# Fitting a helical minibinder to a DUF2383 domain

This site posed a problem of mixed chemistry. A binder had to cover a proline and a tryptophan while also accommodating nearby serines, exposed backbone and charges of both signs. The target was a DUF2383 domain-containing protein from Pirellulimonas nuda, and the starting design was a 94-residue minibinder.

Target sequence, possibly one domain of the protein: MSVGAALSERVAGREARYRDLLDASDSLSSVLADPTTSRIVIEDAVGRFCDLADQRYSLDEWGCLERDMVGRTPHLRPQFKAIAKRQGEFLEKVAKLRLLARSGLEVGSWWRCISSSYDAIAQNLRRLRRSEATLLREALQDRAGPAH

Starting binder: SEIDKQIKKLEKRLEKAREKLEESAESEEERELAEKIYELFQKLFKIAKNKSNEKEKYKVIDKINEISFQVFQSEEIDFEEVVKELEKLIKESE

Backbone model:
């Protein structure tokens, strides 16, 4: 198996591993939209989403991909660093959502604030995934050319 | 705007809640009250949209959410009490 084929499999495997986080995201969206869902069920769904987000992004998986790819595509290093910063900012927002879900806010404002915070996080997650996929695809294309 | 997004979410949530209201109504009187409850929520959405500033819009939205949680998490809905609470909120918000 060529180096490019092995790297491409790791990138594809990375996309497959987002499944659990996306499932938790879909579940949280569903419980927020359901008028019969209790505060405790919403808190549990937030907790599961936040736990999976922490689990997914607290490992230095992106740093490993950067090291593997940037040796042959050094011009992409700033883009890898920019995405790493955005991942950190995403986790800060996730931490705030966890605290908000456990807060003592009255239920009316609590639901509004959680819904708003989660919308921003869900949109951020989708944008972050697209940026990651675009950069990895670009890095794989550049690796197909002559090595430096 | 963020407020418009919040109102749309609440509208969608309450459209789903209409099914709960219809399922919970066991008499013609309760069905009439269930329809009135839905109409009162819709009136409150209009009031929230017409408020002049975000703080006043959020006050109405948060109260609608609070009543929604009280009503739709109950195993048995007290339709007359819900109507009273919504009419009071409309009066306070106009």
């Amino acid at each position: 198996m060529s180096v490019g084929a092995a790297l491409s499999e790791r990138v594809a495997g990375r996309e497959a591993r987002y499944r659990d986080l996306l499932d938790a995201s879909d579940s949280l969206s569903s419980v927020l939209a359901d008028p019969t869902t209790s505060r405790i069920v919403i808190e549990d769904a937030v907790g599961r989403f936040c736990d999976l987000a922490d689990q997914r992004y607290s490992l230095d998986e992106w740093g490993c991909l950067e090291r593997d790819m940037v040796g042959r595509t050094p011009h992409l290093r700033p883009q890898f660093k920019a995405i790493a910063k955005r991942q950190g900012e995403f986790l800060e927002k996730v931490a705030k959502l966890r605290l908000l879900a456990r807060s003592g806010l009255e239920v009316g404002s609590w639901w509004r604030c959680i819904s708003s915070s989660y919308d921003a996080i869900a949109q951020n997650l989708r944008r972050l995934r697209r940026s990651e996929a675009t950069l990895l695809r670009e890095a794989l294309q550049d690796r197909a050319g002559p090595a430096h | 705007s963020e407020i418009d997004k919040q109102i749309k979410k609440l509208e969608k949530r309450l459209e789903k809640a209409r099914e709960k209201l219809e399922e919970s109504a066991e008499s013609e009187e309760e069905r009439e009250l269930a329809e009135k409850i839905y109409e009162l929520f819709q009136k409150l959405f209009k009031i929230a949209k017409n408020k002049s500033n975000e703080k006043e819009k959020y006050k109405v939205i948060d109260k609608i959410n609070e009543i929604s949680f009280q009503v739709f998490q109950s195993e048995e809905i007290d339709f007359e009490e819900v109507v009273k609470e919504l009419e009071k909120l409309i009066k306070e918000s106009e």

All structures and outcomes here were model predictions, and none was tested in an experiment.

The binder used helices 1 and 3 to meet two stretches of the target: a loop from P35 to S38, and the region from E106 to D119, most of it helical. A script chose the replacements, and each variant was built on the running best and compared with it.

## Along the target helix

Variant 1 made K9->I in binder helix 1. The lysine had formed a salt bridge with target D119 and a hydrogen bond to the backbone of target S115. The replacement appeared to be neutral for predicted binding, so the starting design remained the running best. The isoleucine gave up both polar interactions and lay against target W111, and that nonpolar contact may have roughly paid for what was lost.

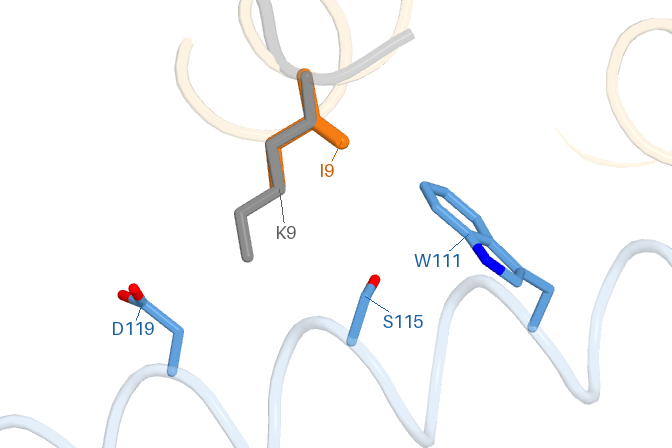
Binder K9->I beside target W111, S115 and D119, with the old side chain in gray, the new one in orange and target residues in blue. Only one of the repeated predictions is pictured each time, with dashes for its possible hydrogen bonds; a bond that most other predictions lack is treated as absent in the text.

Variant 2 made D62->R in helix 3, where the aspartate had rested against target G108 and S109 and formed a salt bridge with target R112. The model expected binding to fall sharply, and it could not place the binder reliably. Charge reversal was the likely cause, since a bulky cation now occupied the position facing the target's arginine.

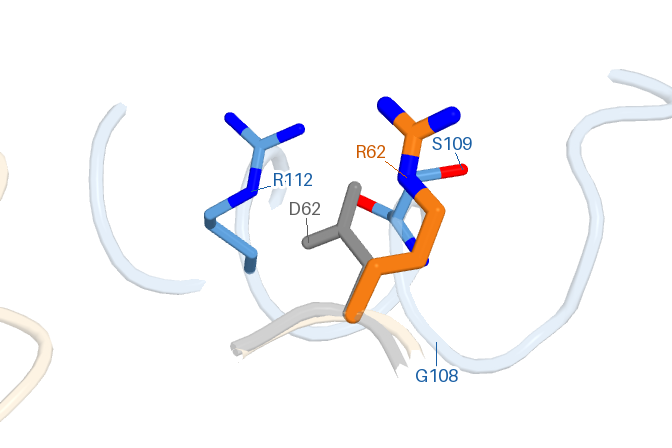
Binder D62->R, overlaid on the earlier design's pose, with target G108, S109 and R112.

Variant 3 made F69->D/F72->L, both in helix 3. Binder F69 had contacted target I42, V107 and W111, while F72 had touched target P35. Had the binder taken on this pair, the predicted result would have been a large loss of binding. No dependable complex emerged. Putting a carboxylate into a hydrophobic patch seemed the more costly change, but neither replacement was tried alone.

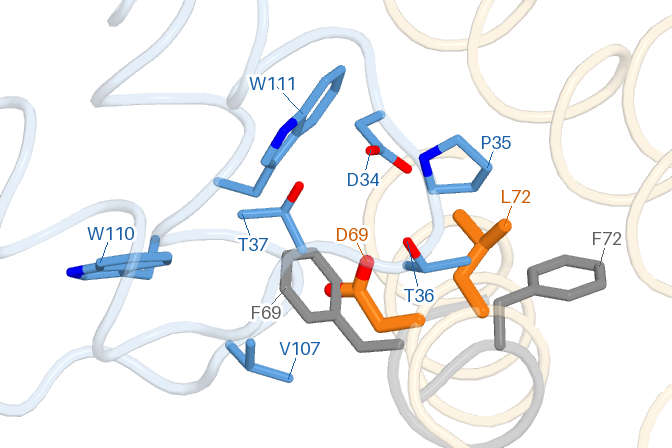
Binder F69->D/F72->L, overlaid on the earlier design's pose, among target residues including P35, V107 and W111.

Variant 4 made E66->N in helix 3. The glutamate had leaned on target V107 and sat close to target E106. In the predictions, this appeared to boost binding, and the variant became the running best. The asparagine lay against E106 and hydrogen-bonded both to it and to the backbone of target G108. A neutral amide probably helped by turning repulsion between two acids into a favorable pairing. Elsewhere, binder Q6 gained a hydrogen bond to target S115, and binder E2 came near the like charge of target D119.

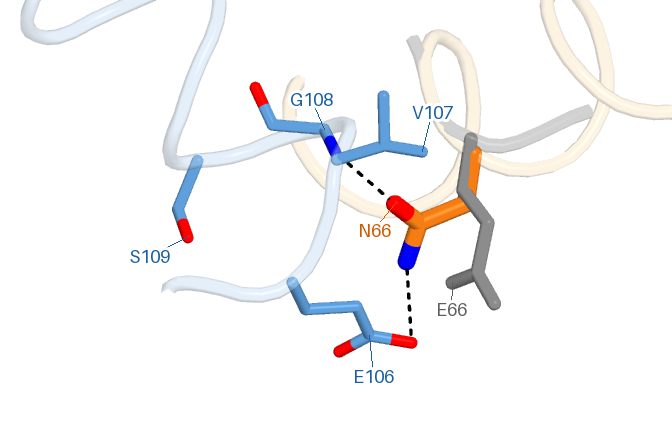
Binder E66->N with target E106, V107, G108 and S109.

## Around the proline loop

Variant 5 added R13->F/F72->H to the design carrying N66. In that design, R13 of helix 1 had hydrogen-bonded to the backbone of target L32 and contacted target A33, P35 and W111, while binder F72 had only grazed target P35 and T36. For this pair, the model expected binding to rise, and both replacements joined N66 in the running best.

Binder F13 kept the contacts with A33, P35 and W111, and H72 settled against P35. Binder K9 also reached W111, K16 gained a hydrogen bond to the A33 backbone, and Q6 exchanged a hydrogen bond to target D119 for one to S116. A phenyl ring plausibly suited the nonpolar patch better than a charged arginine, although the gain could not be assigned to either replacement.

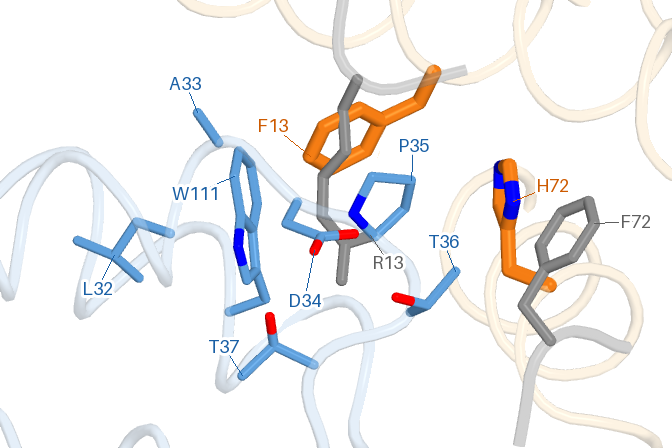
Binder R13->F/F72->H with target L32 through T37 and W111.

Variant 6 made Q73->V in helix 3. The glutamine had hydrogen-bonded to the backbone of target P35 and T37 and rested on T36. With valine there, the computed result was a large loss of binding. V73 found no lasting contact with the target, and hydrogen bonds from binder Q6 and D62 to the target's serines also disappeared. A short, branched hydrocarbon cannot hydrogen-bond to a loop backbone, so this end of the interface probably lost an anchor.

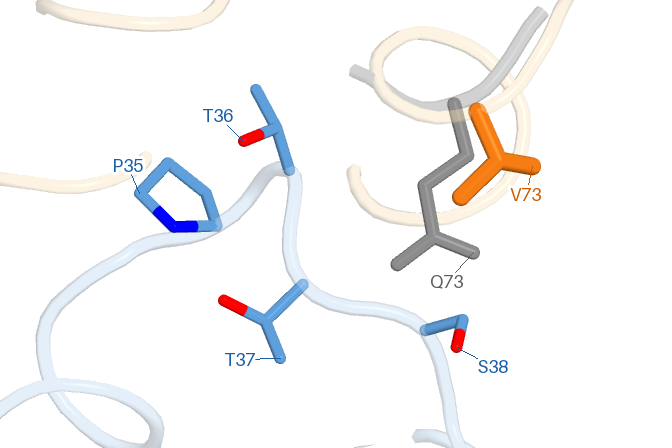
Binder Q73->V with target P35, T36, T37 and S38.

## Beside the target's arginine and serines

Variant 7 made Q6->M/N65->F. Binder Q6, in helix 1, had lain against target R112 and hydrogen-bonded to S115 and S116. Binder N65, in helix 3, had merely brushed target G108 and W111. The pair appeared neutral for modelled binding and was not kept. Methionine preserved the R112 contact without the hydrogen bonds, and phenylalanine made fuller contact with G108 and W111. Either both changes mattered little, or their effects cancelled.

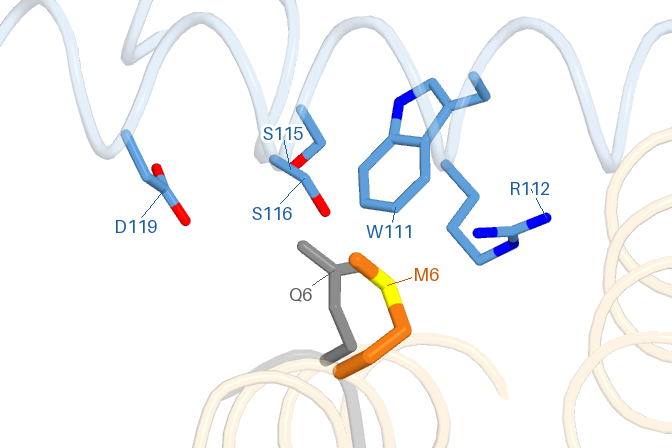
Binder Q6->M with target W111, R112, S115, S116 and D119.

Variant 8 made Q6->D, again replacing the glutamine that had spanned target R112, S115 and S116. The model expected binding to fall. Aspartate kept the R112 contact and the S116 hydrogen bond but lost the bond to S115. That loss alone was a weak explanation, because the methionine in variant 7 had made neither bond. A negative charge near target D119, or the cost of stripping water from a carboxylate, may have contributed.

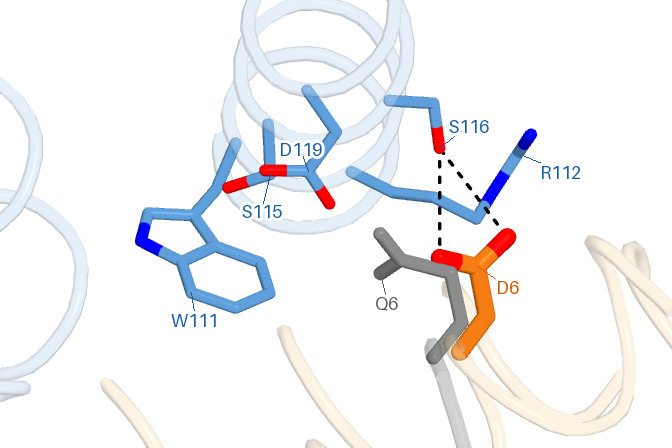
Binder Q6->D with target W111, R112, S115, S116 and D119.

Variant 9 made Q6->M/Y58->F. Besides the glutamine facing the serines, this changed a helix 3 tyrosine that had also rested against target R112. Had the binder adopted both, the predicted result would have been a severe loss of binding. Both new side chains still touched R112, and M6 reached target W111, but the hydrogen bonds from binder K16 to target A33 and from binder D62 to target S109 were gone.

Since M6 had been tolerated in variant 7, suspicion fell on the missing tyrosine hydroxyl. However, Y58->F was never tried alone, and the contacts showed no specific role for that hydroxyl.

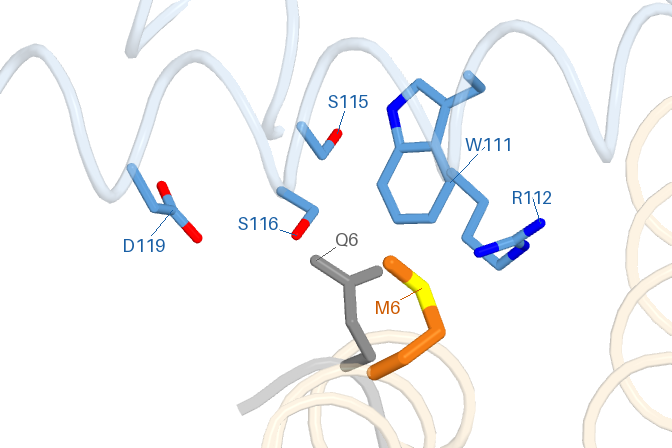
Binder Q6->M near target W111, R112, S115, S116 and D119.

## The loop edge and the middle of the interface

Variant 10 made Q73->N, shortening the side chain that had bonded to the backbone of target P35 and T37. In the model, this appeared to compromise binding badly. Asparagine only skimmed target P35 and T36, and binder Q6 and D62 again lost their bonds to the target's serines. The amide was still present, so one methylene of reach was probably what mattered.

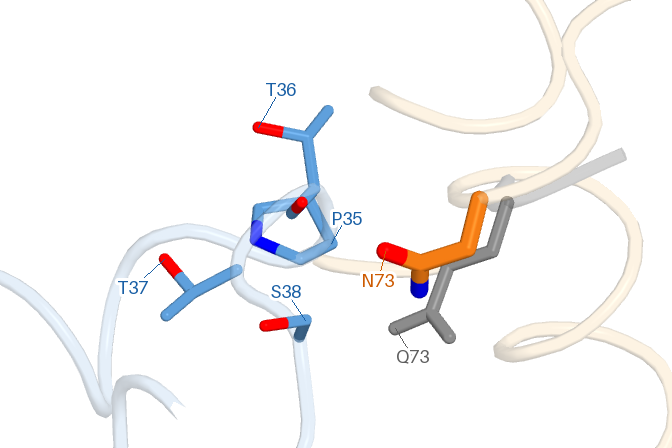
Binder Q73->N with target P35, T36, T37 and S38.

Variant 11 made N65->F alone, at the asparagine that had scarcely reached target G108 and W111. The model expected binding to hold, and the running best kept N65. The ring sat against both target residues, yet the added contact brought no evident benefit. This also suggested that Q6->M had been close to neutral in variant 7.

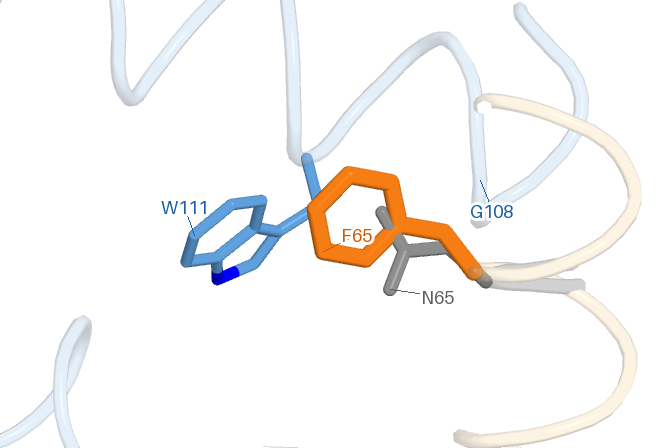
Binder N65->F with target G108 and W111.

Variant 12 made K5->R/D62->N. Binder K5, in helix 1, had made only glancing contact with target D119. Binder D62 had touched target G108, hydrogen-bonded to S109 and formed the salt bridge with R112. Taking on both replacements gave a predicted loss of binding.

R5 gained a salt bridge with D119, while N62 hydrogen-bonded to S109 and R112 but could not form an ion pair. Binder Q73 also lost its contact with target T36. One reading was that a new salt bridge at the edge could not replace a central one, though the two effects were not separated.

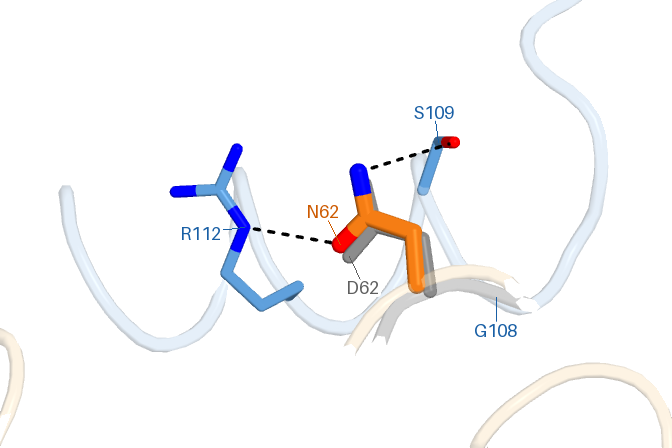
Binder D62->N with target G108, S109 and R112.

Variant 13 made F13->S/D62->S. The phenylalanine had covered target A33, P35 and W111, and the aspartate had engaged target S109 and R112. The pair appeared to weaken predicted binding greatly, leaving no trustworthy bound structure to inspect. Serine offers neither a broad nonpolar surface nor a charge, so both positions may have suffered, in unknown proportions.

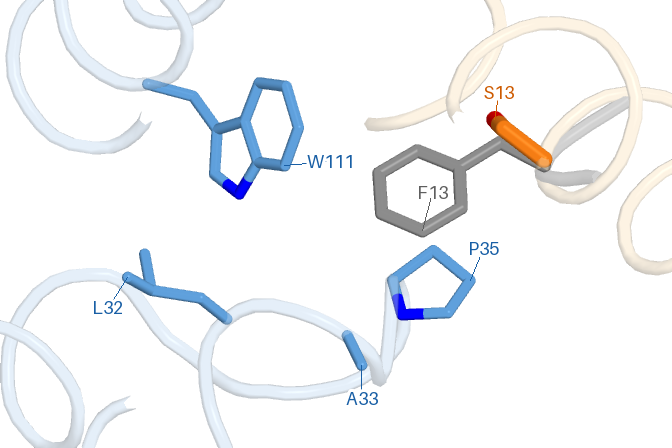
Binder F13->S, overlaid on the earlier design's pose, with target L32, A33, P35 and W111.

## Binder helix 2 and the target loop

Variant 14 made Q42->M in binder helix 2, where the glutamine had made no persistent contact with the target. The model expected binding to stay about level, and the replacement was not carried forward. Methionine did not engage the target either, presumably because this position lay outside the interface.

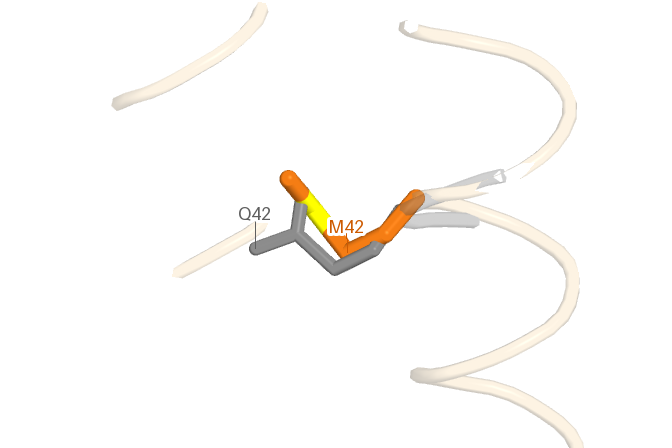
Binder Q42->M, with no target residue near enough to be drawn.

Variant 15 made Q73->D, at the glutamine that had rested on target T36 and bonded to the backbone on either side of it. Had the binder taken this on, the expected result would have been a large loss of binding. The model could not settle on a bound arrangement. Aspartate is short, like asparagine, and its charged side chain cannot donate a hydrogen bond. Together with the valine result, this pointed to a need for both length and suitable polar chemistry.

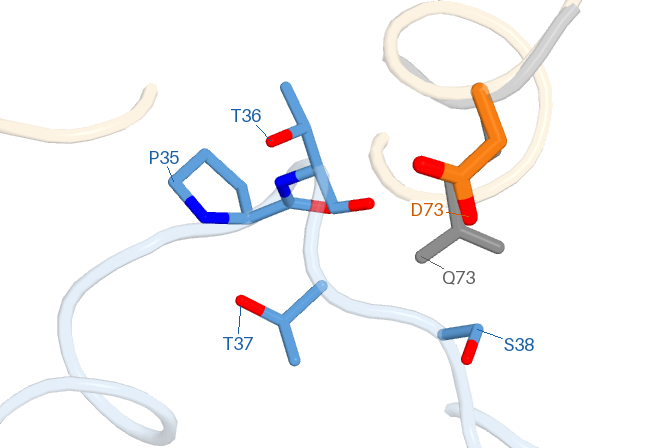
Binder Q73->D, overlaid on the earlier design's pose, with target P35, T36, T37 and S38.

## What this target asked of a binder

The best design overall was variant 5, which carried R13->F/E66->N/F72->H and was predicted to bind better than the start, with a confidently modelled interface.

Final binder: SEIDKQIKKLEKFLEKAREKLEESAESEEERELAEKIYELFQKLFKIAKNKSNEKEKYKVIDKINNISFQVHQSEEIDFEEVVKELEKLIKESE

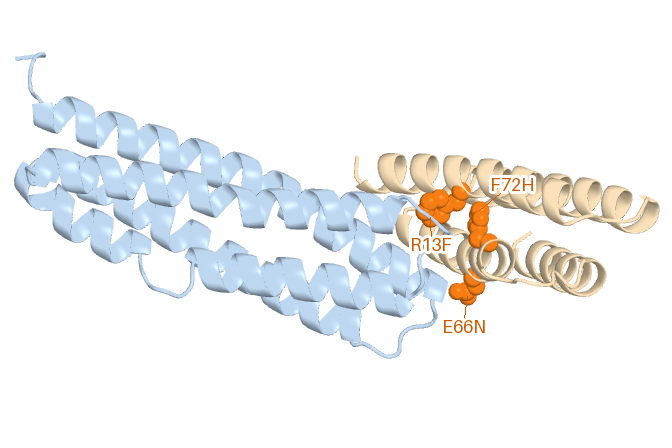
The whole final complex, with the target in pale blue, the binder in pale orange and the side chains changed by R13->F/E66->N/F72->H as orange spheres.

The predictions favored precisely placed polar groups on binder helix 3: glutamine at 73 to reach the target's loop backbone, aspartate at 62 to pair with target R112, and a neutral amide at 66 beside target E106. They also favored aromatic rings, with binder F13 and F69 over target P35 and W111, H72 against P35, and Y58 against R112, although that evidence came entirely from paired replacements. Binder positions 9, 42 and 65, and probably 6, accepted the hydrophobic residues tried without any predicted gain.

The predictions argued against shortening the side chain at 73, reversing or probably even removing the charge at 62, and placing acids at 6, at 66 or, less certainly, at 69.